Redesigning a nanobody against type III pantothenate kinase

Target, type III pantothenate kinase: MDRMVKALCFDIGNTRIRYGLFGNDELMKKGEGVPDPELLKGVNYIAYTSVSSRNYEKVSRIFEQKRNVLHLSAAAQNILTINYTNPLTLGDDRVANALFLFFKFRNGLIIDAGTFITFDLVRKTTHYPLAIIPGIHLLKEIYKRGDNLKKLTPEIGKIPLPHSTGEAIASGLYSLLRGSFREILSLLSEAPDKIILTGGDAHILKDIISEAQVEEDATLWGIYFWLKNQISDFTL

Starting nanobody, numbered sequentially along the chain: QVQLVESGGGLVQVGGSLRLSCVVSGSRLSFNPLGWYRQAPGKRREMVADISYMGYTDYAGSVKGRFTISRDNAKKTSYLQMNNVKPEDTGVYYCRLYAKTDYWGQGTQVTVSS

Structure prediction before any mutation:
Amino acid sequence: MDRMVKALCFDIGNTRIRYGLFGNDELMKKGEGVPDPELLKGVNYIAYTSVSSRNYEKVSRIFEQKRNVLHLSAAAQNILTINYTNPLTLGDDRVANALFLFFKFRNGLIIDAGTFITFDLVRKTTHYPLAIIPGIHLLKEIYKRGDNLKKLTPEIGKIPLPHSTGEAIASGLYSLLRGSFREILSLLSEAPDKIILTGGDAHILKDIISEAQVEEDATLWGIYFWLKNQISDFTL
Amino acid sequence: QVQLVESGGGLVQVGGSLRLSCVVSGSRLSFNPLGWYRQAPGKRREMVADISYMGYTDYAGSVKGRFTISRDNAKKTSYLQMNNVKPEDTGVYYCRLYAKTDYWGQGTQVTVSS
């Protein structure tokens, strides 16, 4: 059979490492952590984003053993104009998410529910980085600062008239997350045509932002699309 | 170097059909989103349809239900199927590749006659 060009893409986050093996514009396999060495056989290219030096070190030995390792960052791409005074301060993962929007949907809003929840807008060929707010785990952890609250297990729920402190917290978290989303949208001159949720907590946010579509692998796809742009093997 | 070449324009009767093609040459950008725009005499160039590499489409309201955009990624070609054409569809049709730098074809004339 014909030899396929294979790319192994890594999304190296603060909490977890995710990876995906791509060939022929398909995500063939994915996983978390350090990939099995058997998966590396026949891989032609490695591409990655990283926002964590600690987690990068867990896979750096794999990268040192391959000739074709490419790092996606704001500096590494010239596909989108980044609307920041200093684009080099923008996290790699946000760049990948914007590239996913551009290549798959042309435009839209992507909300990445990771350690932090990030909002990124693409219009035409411009990436407008928007809000960064604490992730769901971080929001829940802050209640441990209250003597009367630290024994509770915070949940999120749409509760108009709470009947307990636990329900008041759940209602408050819902309002913070939904309210932040509504306000961010209201400040835009035009509503985005497409709203995408990604990240580890995307399904939790889907219950709060029901108008959005979940794309679990958006960041990995963004890395892959960028890689295709960089190398001639993908343009056969 | 990226080049876009449109073909398939011509004369078509009201209510008829026509298929436009746009071939993208250049190795790096053939997977970018592609669009079709048109310009009637005395008017601004306007979006007609666009399509992402993965097949997501969007249409101007005036052509929705009548025109279909598609692409063949292996052939680096975008197609605009124009059905049930109207006099207001007359104009020069341009292929666009969505990138930081504007990439446009030279255009192909479509003329709808009664």

All structures and binding outcomes here are computed predictions, not laboratory measurements.

1. Binder Ser27 grazes target Thr235, Phe31 rests on target Phe103 and Lys228, and Asp50 forms a salt bridge with target Arg106. Does Ser27→Ala/Phe31→Leu/Asp50→Gln bind better or worse than the starting nanobody? Predicted binding drops sharply, so the start remains the working design. No reliable complex emerges, perhaps because an aromatic ring and a charge pair disappear together.

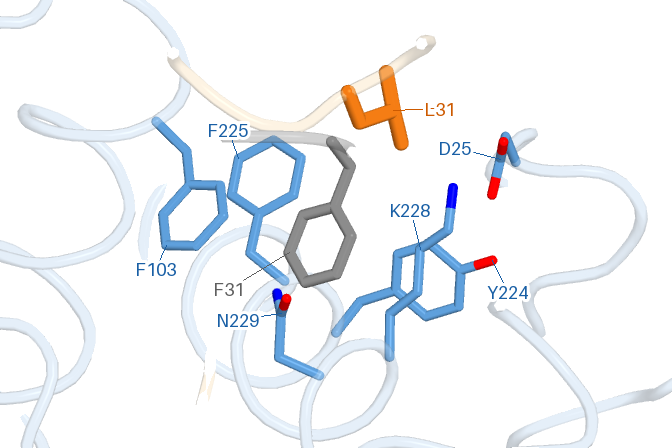
Phe31→Leu near target Phe103 and Lys228, with the old side chain gray, the new one orange and target residues blue. Only one of the repeated predictions is pictured each time, with dashes for its possible hydrogen bonds; only those that persist from model to model count as bonds in the text.

2. Binder Tyr56 lies against target Phe105 and Arg106. Would Tyr56→Glu bind less well than the working design? No, it is predicted to bind about as well, and Tyr56 stays. Glutamate touches target Lys104 and Phe105 while its backbone hydrogen-bonds to Arg106, which may offset the missing ring.

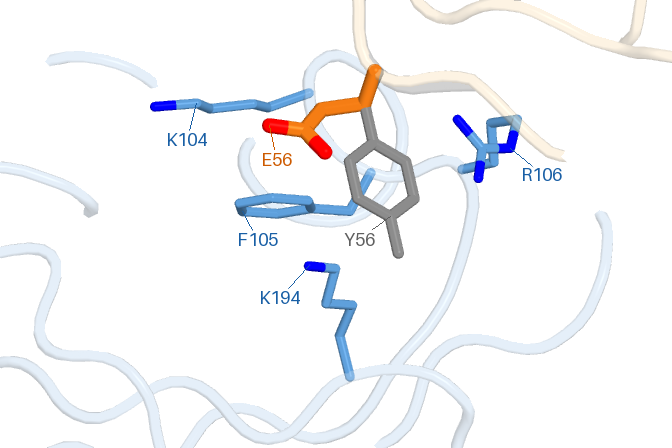
Tyr56→Glu beside target Lys104, Phe105 and Arg106.

3. How does binding shift, if at all, when Tyr56→Ser takes that same ring away from target Phe105 and Arg106? Modelled binding hardly shifts, and the mutant is set aside. Serine still reaches Phe105 and hydrogen-bonds to Arg106, suggesting that bulk is dispensable here.

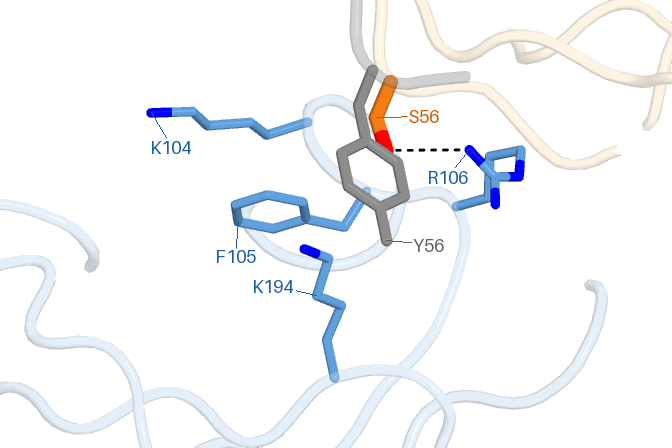
Tyr56→Ser beside target Phe105 and Arg106.

4. What is the outcome of Tyr56→Asn at the same contact? Predicted binding is essentially unchanged, so the working design stands. Asparagine touches target Phe105 and hydrogen-bonds to the Lys104 backbone, while its own backbone bonds to Arg106. The position seems to tolerate varied polar side chains.

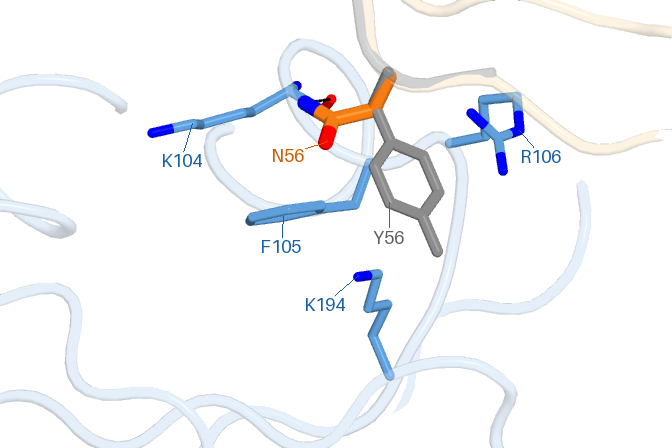
Tyr56→Asn beside target Lys104, Phe105 and Arg106.

5. Binder Leu34 has no steady target contact, Ser52 hydrogen-bonds to the backbone of target Lys104, and Tyr56 meets target Phe105 and Arg106. Does Leu34→Met/Ser52→Thr/Tyr56→Glu bind better or worse? Predicted binding improves, making this the working design. Thr52 keeps the bond and adds contact with target Phe105, which Glu56 also touches, while Met34 stays off the target. Binder Met54 and Tyr98 gain contacts with target Trp221 and Arg106, respectively. Threonine's extra methyl may help, but this mutant does not isolate it.

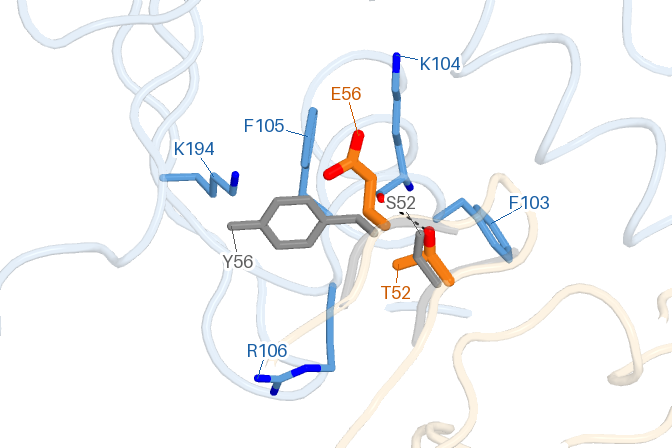
Ser52→Thr/Tyr56→Glu near target Lys104, Phe105 and Arg106.

6. Binder Arg28 hydrogen-bonds to target Asn229, Phe31 touches target Lys228, Phe234 and Thr235, and Tyr53 bonds to target Asp25 and leans on Lys228. Would Arg28→Phe/Phe31→Trp/Tyr53→Ala bind less well? Yes, far less well by prediction, and it is dropped. Trp31 settles against target Asp25, Phe103, Phe225 and Lys228, but Phe28 and Ala53 scarcely reach the target. Their lost contacts may outweigh anything the larger ring offers.

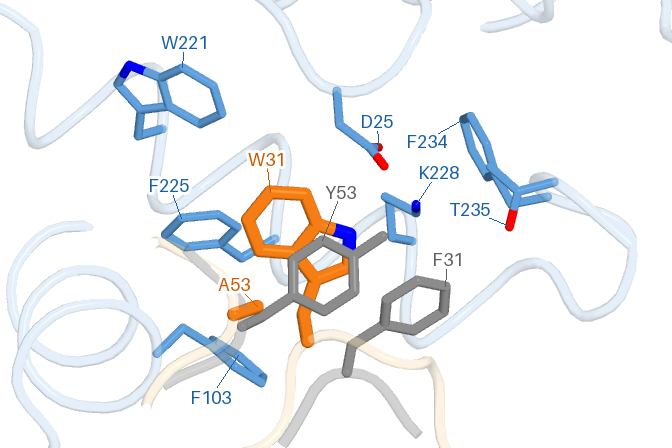
Phe31→Trp/Tyr53→Ala among target Asp25, Phe103, Phe225 and Lys228.

7. Binder Pro33 and Tyr98 both touch target Phe102 and Arg106, while Tyr53 meets target Asp25 and Lys228. How does binding shift with Pro33→Ala/Tyr53→Asn/Tyr98→Phe? Computed binding falls steeply, and nothing is kept. There is no dependable pose to explain why, though shrinking two packed side chains is a plausible cause.

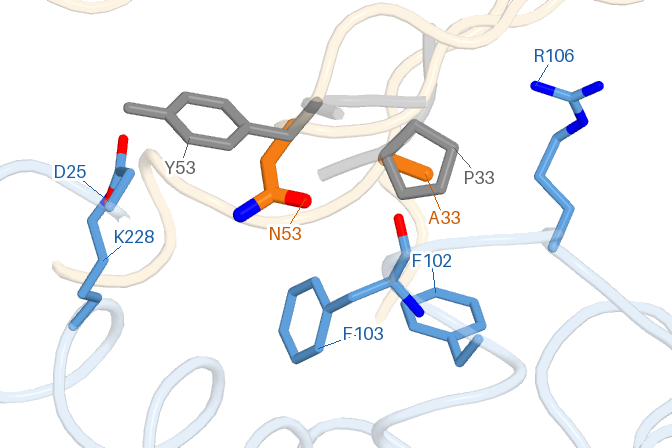
Pro33→Ala/Tyr53→Asn near target Asp25, Phe102 and Arg106.

8. Binder Asn32 only brushes target Phe102, Phe103 and Asn229. What comes of Asn32→Tyr? Predicted binding improves, and the substitution joins the working design. Tyrosine nestles against target Ile79, Phe102 and Phe103 and hydrogen-bonds to Asn229, while binder Phe31 gains contact with target Phe225 and Asn229. The ring probably fills a hydrophobic patch that asparagine is too small to cover.

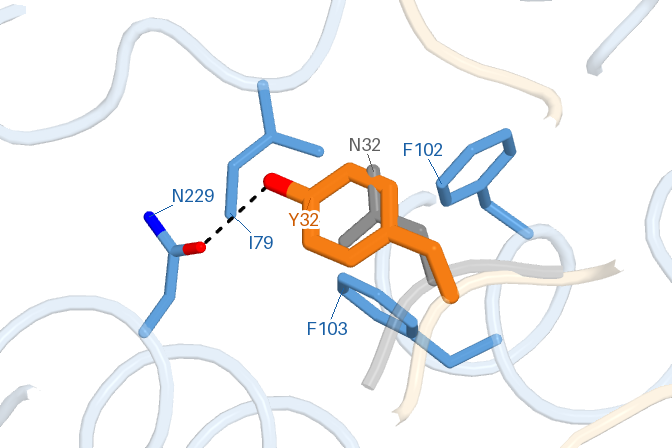
Asn32→Tyr among target Ile79, Phe102, Phe103 and Asn229.

9. Binder Leu29 makes no lasting contact, Tyr53 touches target Asp25, Phe225 and Lys228, and Tyr98 rests on target Arg106. Is Leu29→Tyr/Tyr53→Phe/Tyr98→Glu better or worse? It is predicted to bind better and becomes the working design. Glu98 forms a salt bridge with target Arg106 and touches Phe102. Phe53 keeps its packing without the hydrogen bond to target Asp25, and Tyr29 finds no steady partner. The new charge pair is a plausible contributor, although the substitutions are not tested separately.

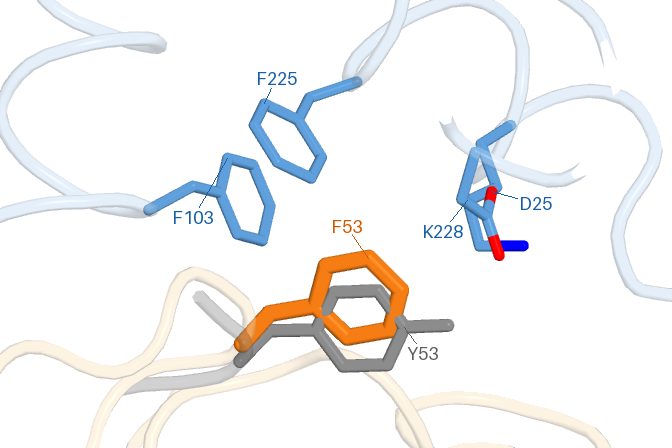
Tyr53→Phe beside target Asp25, Phe225 and Lys228.

10. Binder Thr52 spans target Lys104, Phe105 and Arg106. Would Thr52→Ser bind less well? Yes, predicted binding weakens, so threonine stays. Serine preserves the hydrogen bond to the Lys104 backbone but loses the other two contacts. Since the residues differ by one methyl group, its packing likely matters.

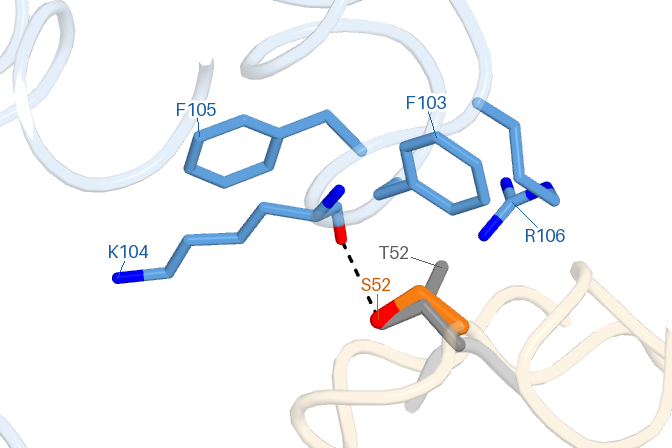
Thr52→Ser beside target Lys104, Phe105 and Arg106.

11. Binder Pro33 sits against target Phe102 and Arg106. Does Pro33→Val shift binding? The prediction shifts far downward, and proline is retained. Valine touches only Arg106, and neighbouring binder Tyr32 loses its contact with target Phe103 and its bond to Asn229. Proline's rigid ring probably holds this loop in shape.

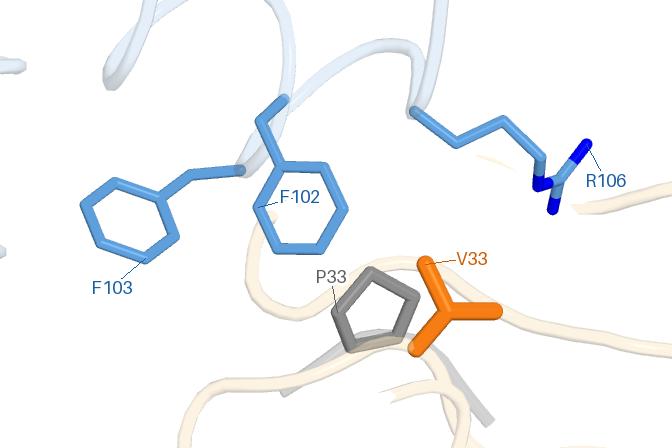
Pro33→Val near target Phe102, Phe103 and Arg106.

12. Binder Arg28 now pairs with target Asp233, Tyr32 covers the patch around target Phe102, and Met54 touches target Lys104, Trp221 and Phe225. How does Arg28→Ser/Tyr32→Asn/Met54→Ser fare? Predicted binding is severely impaired, and the mutant is discarded. It has no trustworthy pose. Undoing the helpful tyrosine likely contributes, while the other substitutions' shares remain unknown.

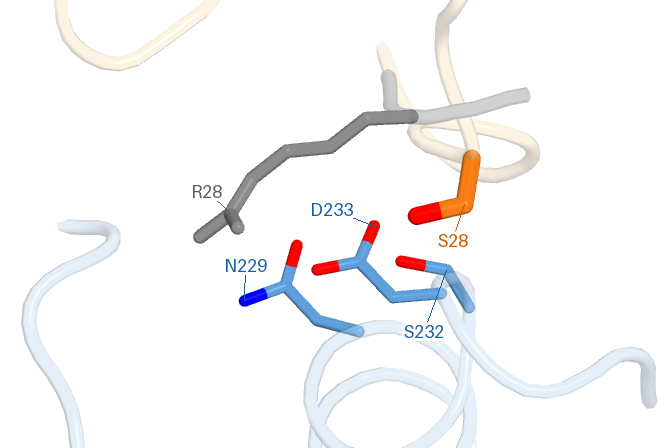
Arg28→Ser, overlaid on the working design's pose, near target Asn229 and Asp233.

13. Binder Phe31 touches target Phe103, Phe225, Lys228 and Asn229, while Pro33 and Glu98 both meet target Phe102 and Arg106. Does Phe31→Lys/Pro33→Asp/Glu98→Asp bind better or worse? Much worse by prediction, so the working design stands. Its placement is uncertain, but charges at positions 31 and 33 would probably be costly to bury against aromatic rings.

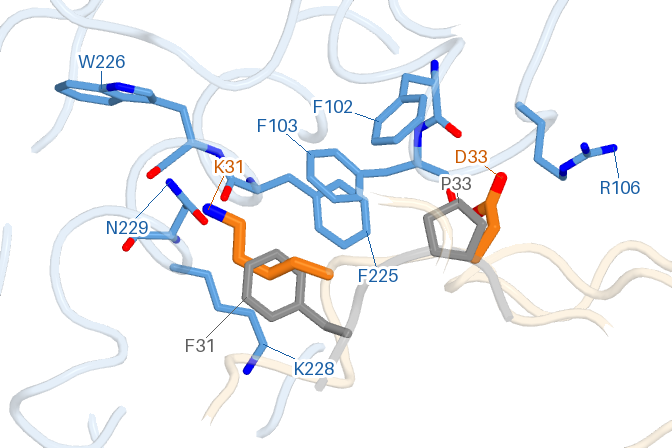
Phe31→Lys/Pro33→Asp, overlaid on the working design's pose, near target Phe102, Phe103 and Phe225.

14. Binder Tyr29 lacks a steady partner, while Thr52 and Glu56 both touch target Lys104 and Phe105. Would Tyr29→Ser/Thr52→Ser/Glu56→Asp bind less well? Yes, modelled binding is far weaker, and none of it is adopted. Ser29 stays off the target, Ser52 loses target Phe105, and Asp56 trades target Lys104 for a salt bridge with Lys194. Binder Phe31 and Tyr32 also lose some aromatic packing. Serine at 52 hurts less on its own, so it probably explains only part of the drop.

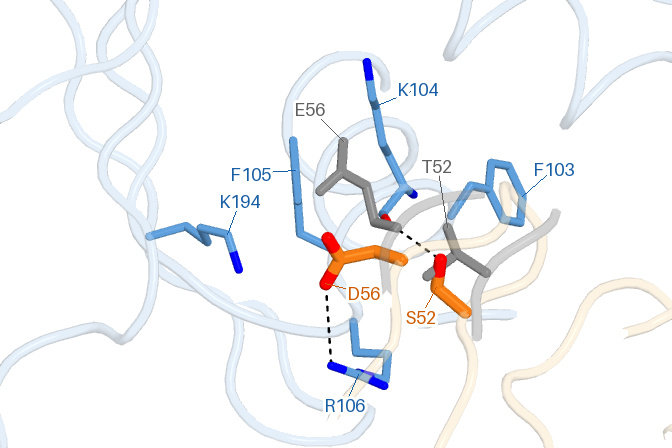
Thr52→Ser/Glu56→Asp near target Lys104, Phe105 and Lys194.

15. Binder Tyr32 lies on target Ile79, Phe102 and Phe103, Thr52 bonds to the backbone of target Lys104, and Phe53 touches target Asp25, Phe225 and Lys228. Which way, if any, does Tyr32→Trp/Thr52→Ile/Phe53→Leu move binding? Predicted binding falls sharply, and the mutant is rejected. No convincing complex forms. Isoleucine lacks threonine's hydrogen-bonding hydroxyl and tryptophan may crowd its patch, but neither cause is established.

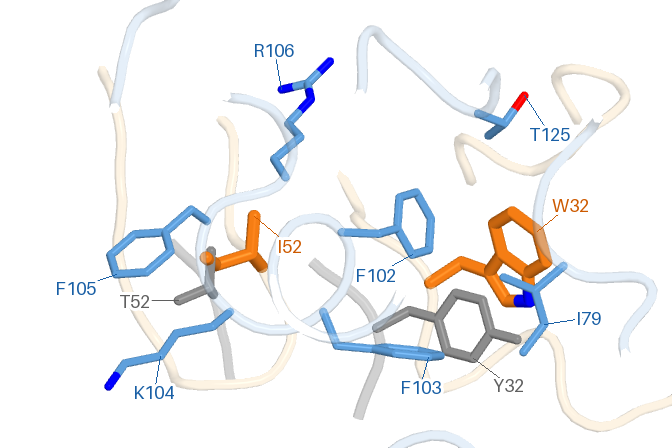
Tyr32→Trp/Thr52→Ile near target Ile79, Phe102 and Lys104.

16. Binder Thr52 and Glu56 share target Lys104 and Phe105, while Phe53 rests on target Asp25, Phe225 and Lys228. What is the outcome of Thr52→Ser/Phe53→Tyr/Glu56→Tyr? Predicted binding is impaired, so these reversions are not kept. Tyr53 hydrogen-bonds to target Asp25 and Lys228, and Ser52 and Tyr56 touch target Phe105. However, binder Phe31 and Tyr32 both lose target Phe103, which may cost more than the added bonds repay.

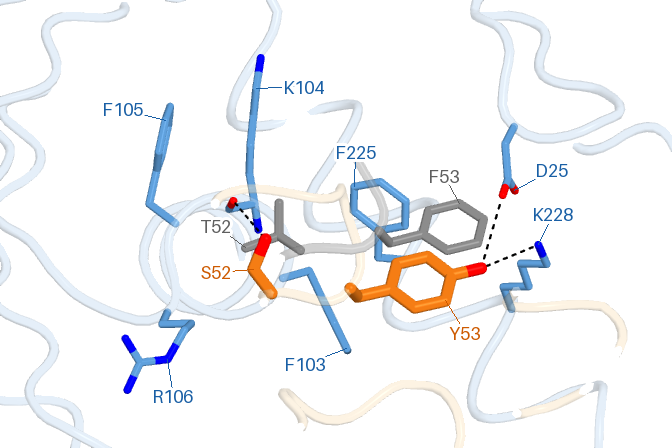
Thr52→Ser/Phe53→Tyr near target Asp25, Phe103, Lys104 and Lys228.

The best design overall is mutant 9, predicted to bind far better than the start. It carries Leu29→Tyr/Asn32→Tyr/Leu34→Met/Ser52→Thr/Tyr53→Phe/Tyr56→Glu/Tyr98→Glu.

Final sequence: QVQLVESGGGLVQVGGSLRLSCVVSGSRYSFYPMGWYRQAPGKRREMVADITFMGETDYAGSVKGRFTISRDNAKKTSYLQMNNVKPEDTGVYYCRLEAKTDYWGQGTQVTVSS

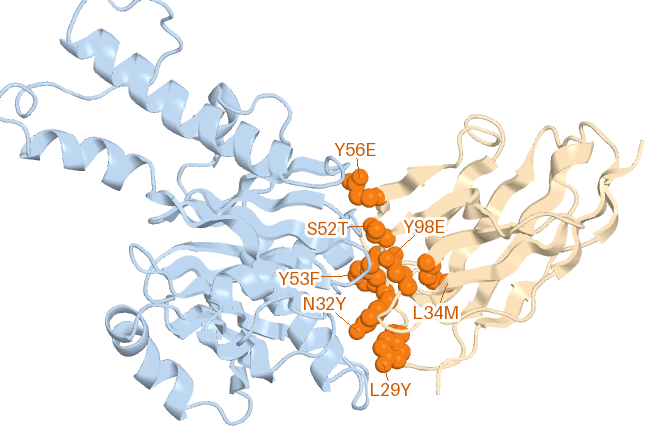
The final complex, with the target pale blue, the binder pale orange and side chains that differ from the start as orange spheres.

The predictions favor a binder that covers the target's hydrophobic surface at Ile79, Phe102, Phe103, Trp221 and Phe225. Aromatic rings at binder positions 31, 32 and 53 do this alongside Pro33 and Met54. Single substitutions give the clearest support to tyrosine at 32, proline at 33 and threonine at 52, which combines a hydrogen bond with close packing.

Acidic binder residues Asp50 and Glu98 complement target Arg106, and binder Arg28 pairs with target Asp233, though none is tested alone. Binder Lys100 adds contacts along target residues 78 to 80, and binder position 56 accepts several polar side chains. The predictions argue against replacing Pro33 or trimming Thr52 and, more tentatively, against putting charges at 31 and 33 or gaining polar contacts at the expense of aromatic packing.